The target is 30S ribosomal protein S9 from Bacteria; the sequence may be one domain of it.

Target: MAIQQNYGTGRRKTSAARVFLRKGSGAIEVNGKTLEQFFGRETSRMIVRQPLELTQSADKFDIKVTVAGGGITGQAGAIRLGIARALIEYDETLKQPLRKAGFVTRDAREVERLNLVS

Starting nanobody, numbered sequentially along the chain: QVQLQESGGGLVQAGGSLRLSCAVSGSSFSIAAMDWYRQAPGKQRELVASLDNEDDTVYADSVKGRFTITRDNAKNTVYLQMNSLKPEDTAVYYCHAVVRYRSQPGYGYEYWGQGTQVTVSS

Here is the predicted structure of the unmutated complex.
């Protein structure tokens, strides 16, 4: 069964996150746990929610995240970037506000991946 | 539709090695990521190793230094080399892929293999 979902990834230090965005009501699941179960610190939960609040999307999606590597701060940052990228895959007009807020940056490896062979 | 087929599981003594393979078949897709997950009886499925389309890798802490994920693009196959196996590594190992279709570029579709049993005896 193929689920229609937007996909974004994020990395910060040794942390890597994969984010799947589905139409929904605002549930966030990280490695099978609720956001509150996964991140005990409110600041980490706030970091994860930032792209959703900026784009007024906090109650529009159910979000599945798998994250691995690094520590809690790196993981929260990786997830934030992954959510921002998945939102851009959903709606390209969100790219400018997300970049302006600093939630998405150009990855040096992404530049190499996107280079065209001429 | 994309299909994933695992192979290479089996019984091995502690300290031994196995190499798992996952062949990806289908048409009109590109692979955004390939992963290995495992699930032991009574436990949740957990990520073991992950490989993206830029060959960046992520490993679970419990397998770092012992497992290596690689791929062969000519064969559309991903491998998990498992060295220094421990009884705790006993599980069904699943291949997982995230694919994008040209007709739906904003979406990522997940596909799972059927799993291959790995049993590590002491």

Every structure described here, and every gain, loss or tie in binding, is a computed estimate and not a laboratory measurement.

### Candidate 1: positions 53, 54 and 108

The mutations are Asn53 to Ser and Glu54 to Gly in the second binding loop (CDR2), and Gly108 to Ala in the third (CDR3). Asn53 and Glu54 make only loose contact with the target's Arg109 and Arg113, while Gly108 pairs backbone to backbone with the target's Gln5.

This candidate is predicted to bind better than the starting design, and all three mutations carry forward into the reference. The Ser53 side chain now hydrogen-bonds to the backbone of the target's Val111. Ala108 keeps its pairing with Gln5 and also rests against Tyr7. Ser50 loses a hydrogen bond to Arg18. Alanine's methyl group probably helps by adding a small nonpolar contact with the Tyr7 ring.

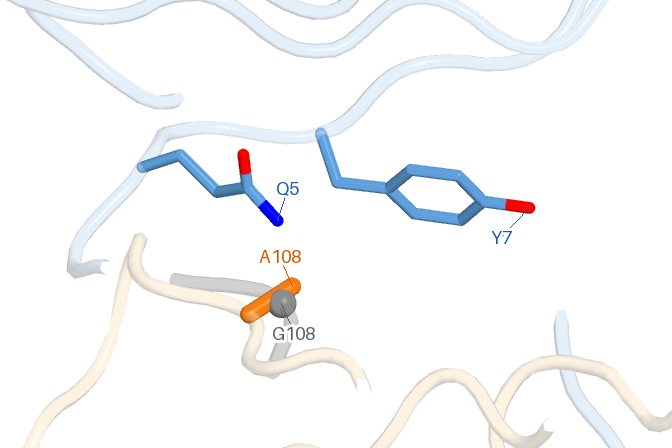
Gly108 to Ala beside the target's Gln5 and Tyr7, with the old side chain in gray, the new one in orange and the target's residues in blue. Only one of the repeated predictions is pictured each time, with dashes for its possible hydrogen bonds; only those that persist from model to model count as bonds in the text.

### Candidate 2: positions 107, 109 and 110

Three CDR3 mutations come together: Tyr107 to Leu, Tyr109 to Gly and Glu110 to Gln. In the reference, Tyr107 lies against the target's Gln4 and Gln5, and Tyr109 covers Ala2, Ile3 and Gln4. Glu110 hydrogen-bonds to Gln5, touches Phe20 and forms salt bridges with Arg22 and Lys64.

Computed binding goes down sharply, and the reference stands. Leu107 keeps only Gln4, Gly109 has little left to offer, and Gln110 retains just the Phe20 contact. The likely reason is the combined loss of aromatic surface and negative charge; the shares cannot be separated.

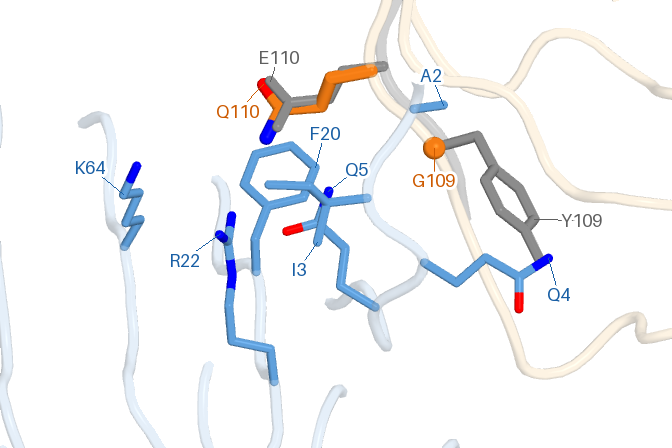
Glu110 to Gln and Tyr109 to Gly, shown with the target's Ala2, Ile3, Gln4, Gln5, Phe20, Arg22 and Lys64.

### Candidate 3: positions 33, 54 and 109

Here Ala33 in the first loop (CDR1) becomes Gly, Gly54 becomes Asp, and Tyr109 again becomes Gly. Ala33 sits loosely near the target's Tyr7 and Arg18, Gly54 has no lasting contact, and Tyr109 covers Ala2, Ile3 and Gln4.

The trio is expected to be a stronger binder and becomes the new reference. Gly109 gives up the tyrosine's contacts, yet the whole pose shifts, and Arg18 gains hydrogen bonds from the Ser50 side chain and the Leu51 backbone. These may repay the lost packing. Tyr109 to Gly is evidently not ruinous in every setting.

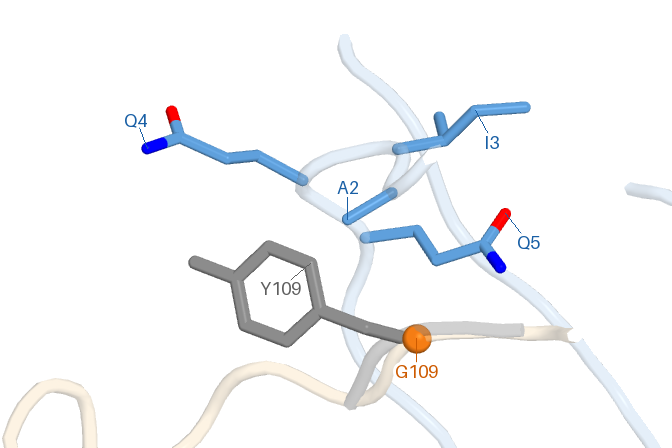
Tyr109 to Gly near the target's Ala2, Ile3, Gln4 and Gln5.

### Candidate 4: positions 52, 56 and 98

The mutations are Asp52 to Ser, Asp56 to Gly and Val98 to Ile. Asp52 lies loosely near the target's Arg11 and Arg18, Asp56 forms a salt bridge with Arg11, and Val98 in CDR3 packs against Tyr7 and Phe20.

This is predicted to bind far worse, so the reference is unchanged. Ile98 keeps Val98's contacts and adds Arg18, but Gly56 has only a loose brush with Arg11, and the pose moves. Removing two negative charges at once from the neighborhood of two arginines is a plausible cause.

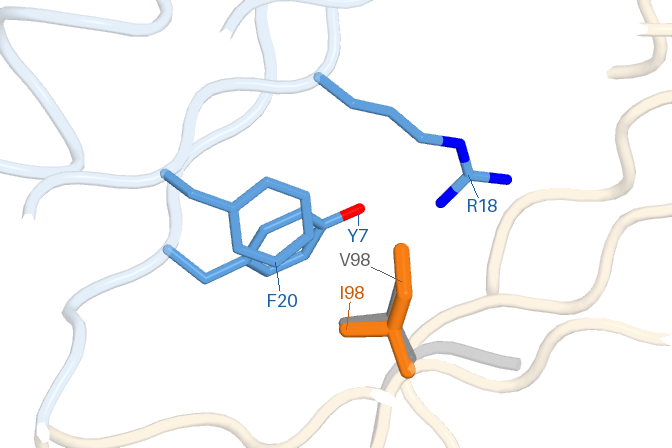
Val98 to Ile among the target's Tyr7, Arg18 and Phe20.

### Candidate 5: positions 101, 108 and 110

Tyr101 becomes Leu, Ala108 returns to Gly, and Glu110 becomes Gln, all in CDR3. Tyr101 rests on the target's Ala2. Ala108 pairs with Gln5 and touches Tyr7. Glu110 hydrogen-bonds to Gln5, packs against Phe20 and now forms a salt bridge with Lys64 alone.

A much weaker binder is expected, and the reference holds. The model settles on no reliable placement, so new contacts cannot be read. The mutations remove an aromatic ring, a methyl group and a charge, and these losses may add up.

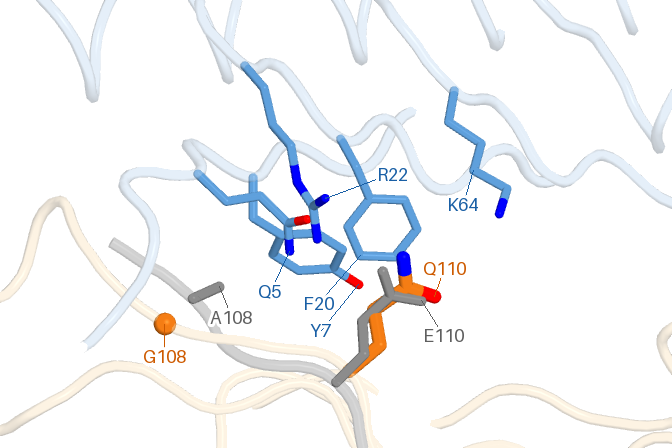
Glu110 to Gln and Ala108 to Gly, with the target's Gln5, Tyr7, Phe20, Arg22 and Lys64.

### Candidate 6: positions 33, 58 and 98

This candidate combines Gly33 to Lys, Val58 to Phe and Val98 to Arg. Gly33 sits close to the target's Arg18, Val58 in CDR2 packs against Ala68, and Val98 lies on Tyr7 and Phe20.

Computed binding drops steeply; nothing is carried forward. No dependable pose emerges. Two of the mutations bring positive charge close to Arg18, where repulsion is likely, though the bulkier Phe58 may also contribute.

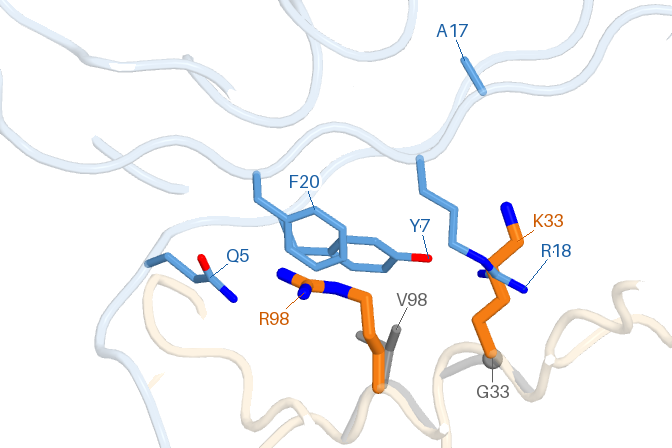
Val98 to Arg and Gly33 to Lys, laid onto the reference's pose, with the target's Gln5, Tyr7, Ala17, Arg18 and Phe20.

### Candidate 7: positions 32, 106 and 108

Ala32 in CDR1 becomes Ile, while Gly106 and Ala108 in CDR3 become Leu and Val. Ala32 packs on the target's Tyr7, the Gly106 backbone hydrogen-bonds to Asn6, and Ala108 pairs with Gln5 and touches Tyr7.

The candidate is predicted to bind worse, and the reference remains. Ile32 still meets Tyr7, but Leu106 now pairs with the backbone of Gln5, and Val108 with that of Ile3. Arg100 loses its hydrogen bond to the Tyr7 backbone. CDR3 seems to have changed partners along the target strand, perhaps because valine is bulkier than alanine at 108.

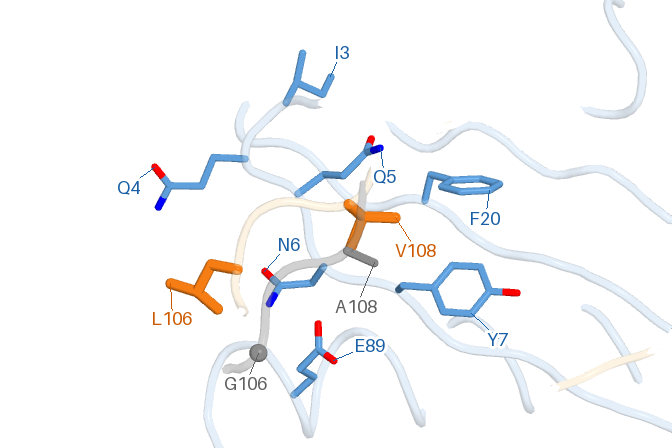
Ala108 to Val and Gly106 to Leu, with the target's Ile3, Gln4, Gln5, Asn6, Tyr7, Phe20 and Glu89.

### Candidate 8: positions 35, 52 and 100

The mutations are Asp35 to Pro, Asp52 to Tyr and Arg100 to Thr. Asp35 in CDR1 forms a salt bridge with the target's Arg18, and Asp52 sits near Arg11 and Arg18. Arg100 in CDR3 forms a salt bridge with Glu89 and hydrogen-bonds to the Tyr7 backbone.

It is expected to be a far weaker binder, leaving the reference in place. The modelled pose is too uncertain to give new contacts. All three mutations replace a charged residue near an oppositely charged one, which probably weakens the attraction.

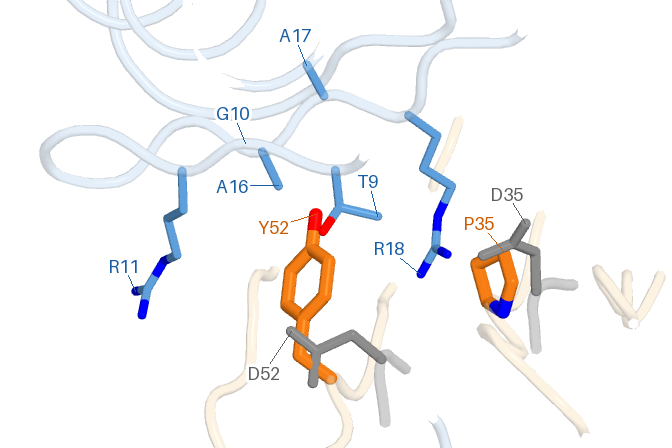
Asp52 to Tyr and Asp35 to Pro, with the target's Thr9, Gly10, Arg11, Ala16, Ala17 and Arg18.

### Candidate 9: positions 35, 52 and 56

Asp35 and Asp56 both become Glu, and Asp52 becomes Trp. The two outer aspartates form salt bridges with the target's Arg18 and Arg11 respectively; Asp52 lies loosely near both arginines.

Computed binding again falls by a large margin, and the reference is kept. The pose cannot be trusted for contacts. Glutamate preserves the charge but is longer, while tryptophan replaces an acid with a large ring. Either change in size could disturb a close fit, and the candidate does not show which matters more.

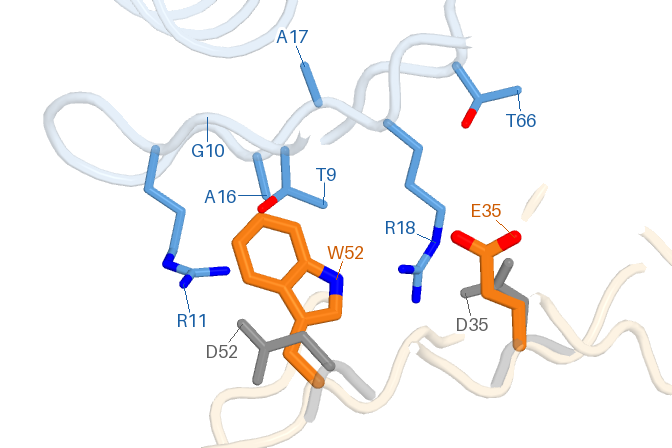
Asp52 to Trp and Asp35 to Glu, laid onto the reference's pose, with the target's Thr9, Gly10, Arg11, Ala16, Ala17, Arg18 and Thr66.

### Candidate 10: positions 33, 54 and 108

Three modest changes are combined: Gly33 to Ala, Asp54 to Glu and Ala108 to Gly. Gly33 is loosely placed by the target's Arg18, Asp54 has no steady partner, and Ala108 pairs with Gln5 while touching Tyr7.

The prediction is much worse binding, so the reference does not change. No trustworthy placement is found. Losing the methyl group that meets Tyr7 may cost something, but the contacts do not explain so large a fall.

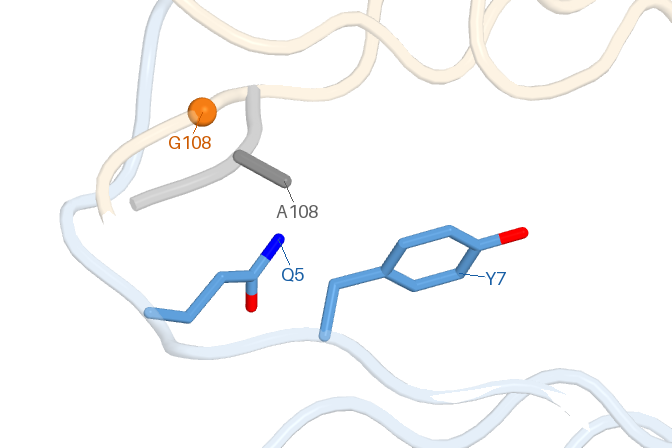
Ala108 to Gly, laid onto the reference's pose, beside the target's Gln5 and Tyr7.

### Candidate 11: positions 33, 52 and 106

Gly33 becomes Arg, Asp52 becomes Asn, and Gly106 becomes Ala. Both Gly33 and Asp52 lie near the target's Arg18, with Asp52 also near Arg11. The Gly106 backbone hydrogen-bonds to Asn6.

This candidate is predicted to be a far poorer binder, and its mutations are dropped. Its pose is unresolved. Adding a positive charge and removing a negative one near target arginines probably favors repulsion.

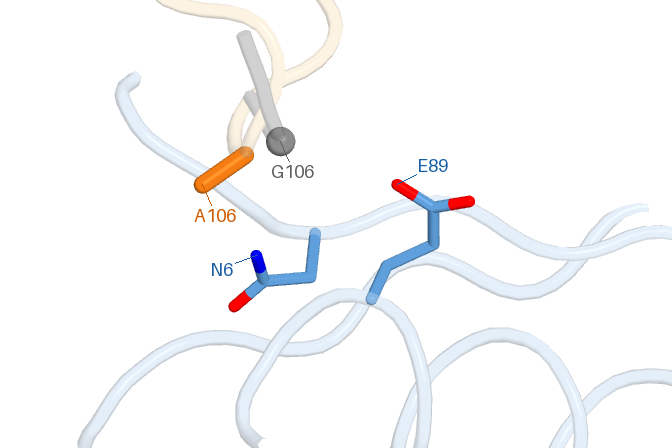
Gly106 to Ala, laid onto the reference's pose, near the target's Asn6 and Glu89.

### Candidate 12: positions 50, 58 and 100

The mutations are Ser50 to Val, Val58 to Ile and Arg100 to Lys. The Ser50 side chain hydrogen-bonds to the target's Arg18, and Val58 packs on Ala68. Arg100 reaches both Glu89 and the Tyr7 backbone.

Computed binding goes down greatly, and the reference survives. Val50 is left with a loose contact to Arg18, Ile58 moves to Ala16, and Lys100 keeps the Glu89 salt bridge but not the Tyr7 hydrogen bond. New packing by Tyr37 on Thr66 and Tyr111 on Met1 does not compensate. Two lost polar contacts are a likely part of the cause.

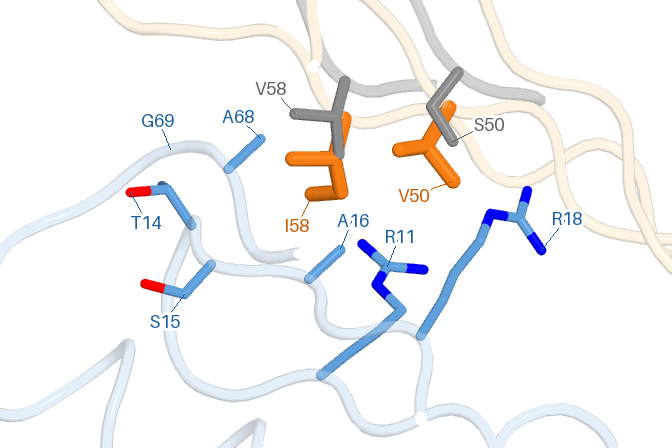
Val58 to Ile and Ser50 to Val, with the target's Arg11, Thr14, Ser15, Ala16, Arg18, Ala68 and Gly69.

### Candidate 13: positions 33, 34 and 110

Gly33 becomes Ala, Met34 becomes Leu, and Glu110 becomes Gln. The two CDR1 residues lie loosely near the target's Arg18; Glu110 contacts Gln5, Phe20 and Lys64.

Much weaker binding is expected, and the reference is retained. The model gives no firm pose. Glutamine cannot form the salt bridge with Lys64, which may contribute, but the known contacts do not account for the size of the drop.

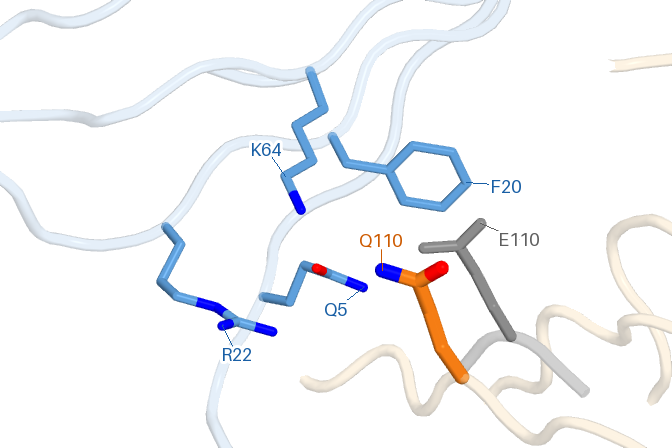
Glu110 to Gln, with the target's Gln5, Phe20, Arg22 and Lys64.

### Candidate 14: positions 32, 104 and 108

This time Ala32 becomes Lys, Gln104 becomes Arg, and Ala108 becomes Pro. Ala32 packs on the target's Tyr7, Gln104 in CDR3 has no steady contact, and Ala108 pairs with the Gln5 backbone.

The candidate is predicted to bind far worse than the reference, which stays. New contacts cannot be assigned with confidence. Proline has less capacity for backbone hydrogen bonding, so it is probably a poor replacement where the backbone pairs with Gln5.

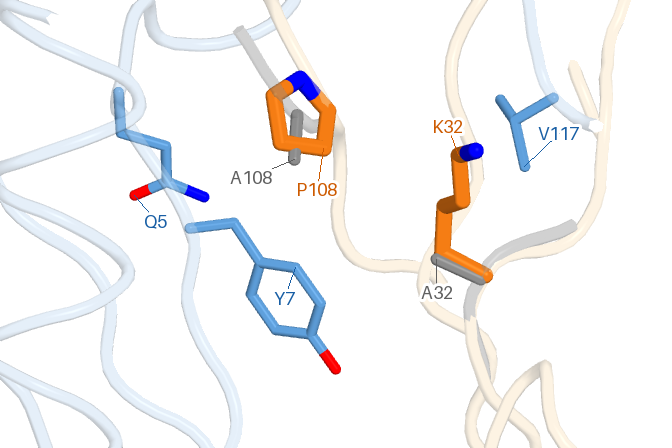
Ala108 to Pro and Ala32 to Lys, with the target's Gln5, Tyr7 and Val117.

### Candidate 15: positions 33, 35 and 56

The mutations are Gly33 to Leu, Asp35 to Tyr and Asp56 to Leu. Gly33 is near the target's Arg18, Asp35 forms a salt bridge with that arginine, and Asp56 forms one with Arg11.

A steep loss of computed binding follows, and the reference is untouched. The pose is again unreliable. Neither tyrosine nor leucine carries the negative charge that answered these arginines, which is a likely reason for the loss.

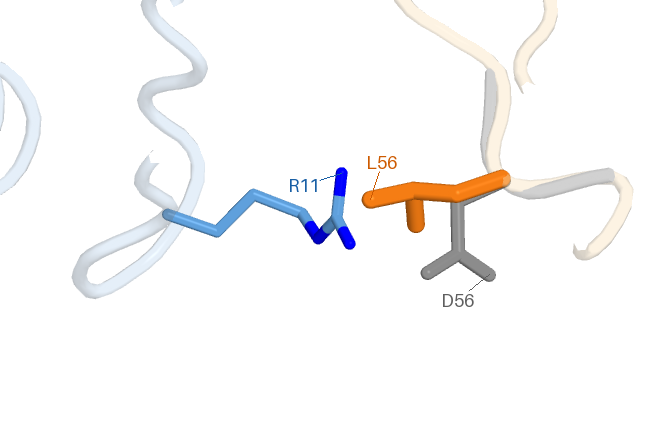
Asp56 to Leu, laid onto the reference's pose, facing the target's Arg11.

### Candidate 16: positions 32, 58 and 106

Ala32 becomes Leu, Val58 becomes Ala, and Gly106 becomes Arg. Ala32 packs on the target's Tyr7, Val58 packs on Ala68, and the Gly106 backbone hydrogen-bonds to Asn6.

This candidate is predicted to bind better, and its three mutations enter the new reference. Leu32 and Ala58 keep their partners. Arg106 retains the backbone bond to Asn6 while its side chain hydrogen-bonds to the Tyr90 backbone. The pose shifts, the Met34 backbone gains Arg18, and Arg100 loses the Tyr7 backbone. The long, polar Arg106 side chain probably helps by reaching a partner that glycine cannot.

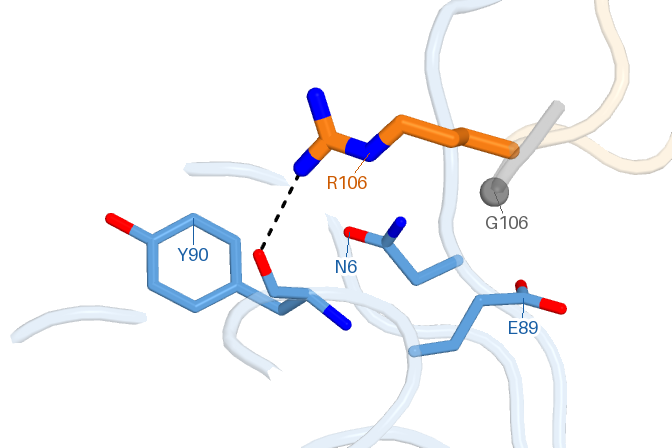
Gly106 to Arg, with the target's Asn6, Glu89 and Tyr90.

### Candidate 17: positions 28, 107 and 110

Ser28 in CDR1 becomes Gly, Tyr107 becomes Leu, and Glu110 becomes Gln. Ser28 has no steady contact, Tyr107 packs on the target's Gln4 and Gln5, and Glu110 contacts Gln5, Phe20 and Lys64.

Computed binding goes down, and the reference persists. Leu107 packs on Gln4, Gln5 and Asn6, but Gln110 keeps only Phe20. Arg106 gains the Glu89 backbone, whereas Arg100 loses its salt bridge with Glu89 and Met34 its bond to Arg18. The loss of two salt bridges, to Lys64 and Glu89, is a reasonable explanation.

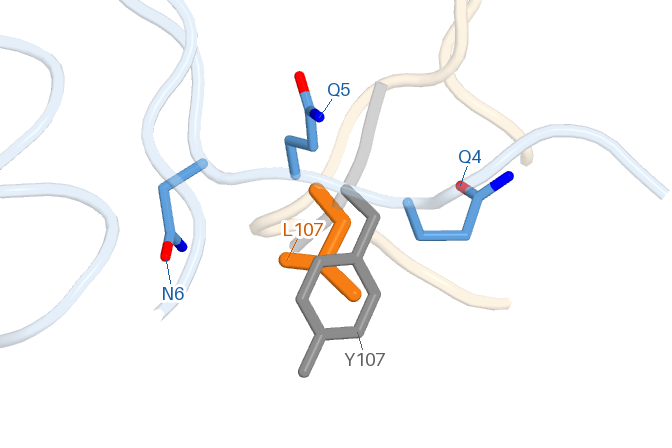
Tyr107 to Leu, with the target's Gln4, Gln5 and Asn6, in the candidate that also carries Ser28 to Gly.

### Candidate 18: positions 56, 107 and 110

Tyr107 to Leu and Glu110 to Gln appear again, now with Asp56 to Gly. Asp56 forms a salt bridge with the target's Arg11; the other two residues have the contacts just described for the reference.

Predicted binding is essentially level, so the reference is not replaced. The salt bridges to Arg11 and Lys64 disappear, but Asp52 gains one with Arg18, and Arg106 hydrogen-bonds to the backbones of Ile88 and Glu89. These gains may offset the losses. Arg100 also keeps Glu89 here, unlike in the previous candidate.

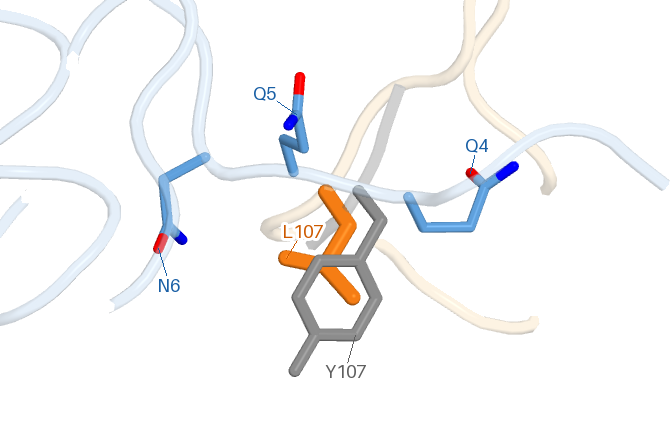
Tyr107 to Leu, with the target's Gln4, Gln5 and Asn6, in the candidate that also carries Asp56 to Gly.

### The best design

The strongest predicted binder is candidate 16, expected to bind far better than the starting design.

Final nanobody: QVQLQESGGGLVQAGGSLRLSCAVSGSSFSILGMDWYRQAPGKQRELVASLDSDDDTAYADSVKGRFTITRDNAKNTVYLQMNSLKPEDTAVYYCHAVVRYRSQPRYAGEYWGQGTQVTVSS

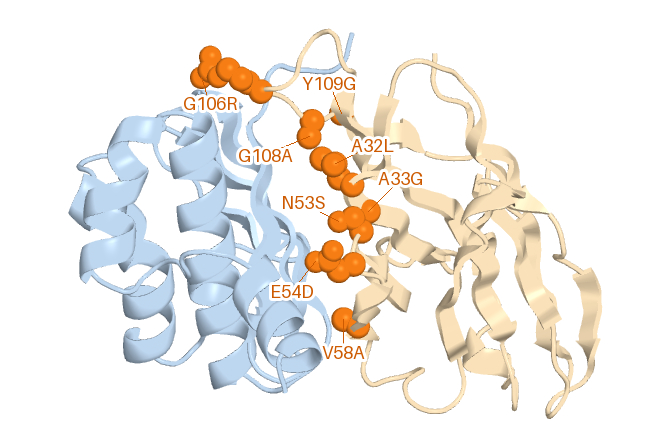
The whole final complex, with the target in pale blue, the binder in pale orange and the side chains that differ from the start as orange spheres.

### What this target wants from a binder

The predictions favor negative charge facing the target's Arg11 and Arg18. Asp35 and Asp52 are the safest choices: every candidate that replaces either is much worse, though always alongside other mutations. Asp56 belongs to the same group, but its change to Gly is tolerated in one combination. Ser50 adds a polar contact to Arg18. Position 33 seems to want glycine, and positive charge there is best avoided.

Around Tyr7, the favored side chains are nonpolar: Leu32, Val98 and Ala108. At 108, alanine does better than the glycine, valine or proline candidates, though none of these tests isolates it. Position 58, against Ala68, appears to suit a small alanine better than isoleucine or phenylalanine.

Arginine is favored at 100, facing Glu89, and at 106, where it reaches the target's backbone. Near Gln4 and Gln5, position 107 accepts tyrosine or, in some company, leucine. Glu110 suits Lys64, but glutamine can be offset by other contacts. Glycine at 109 is acceptable despite its few contacts.

The broad advice is to keep the acids near the arginines, keep side chains small where space seems limited, and preserve the backbone pairing with Gln5. Because the mutations were tested in groups, each single-position lesson remains provisional.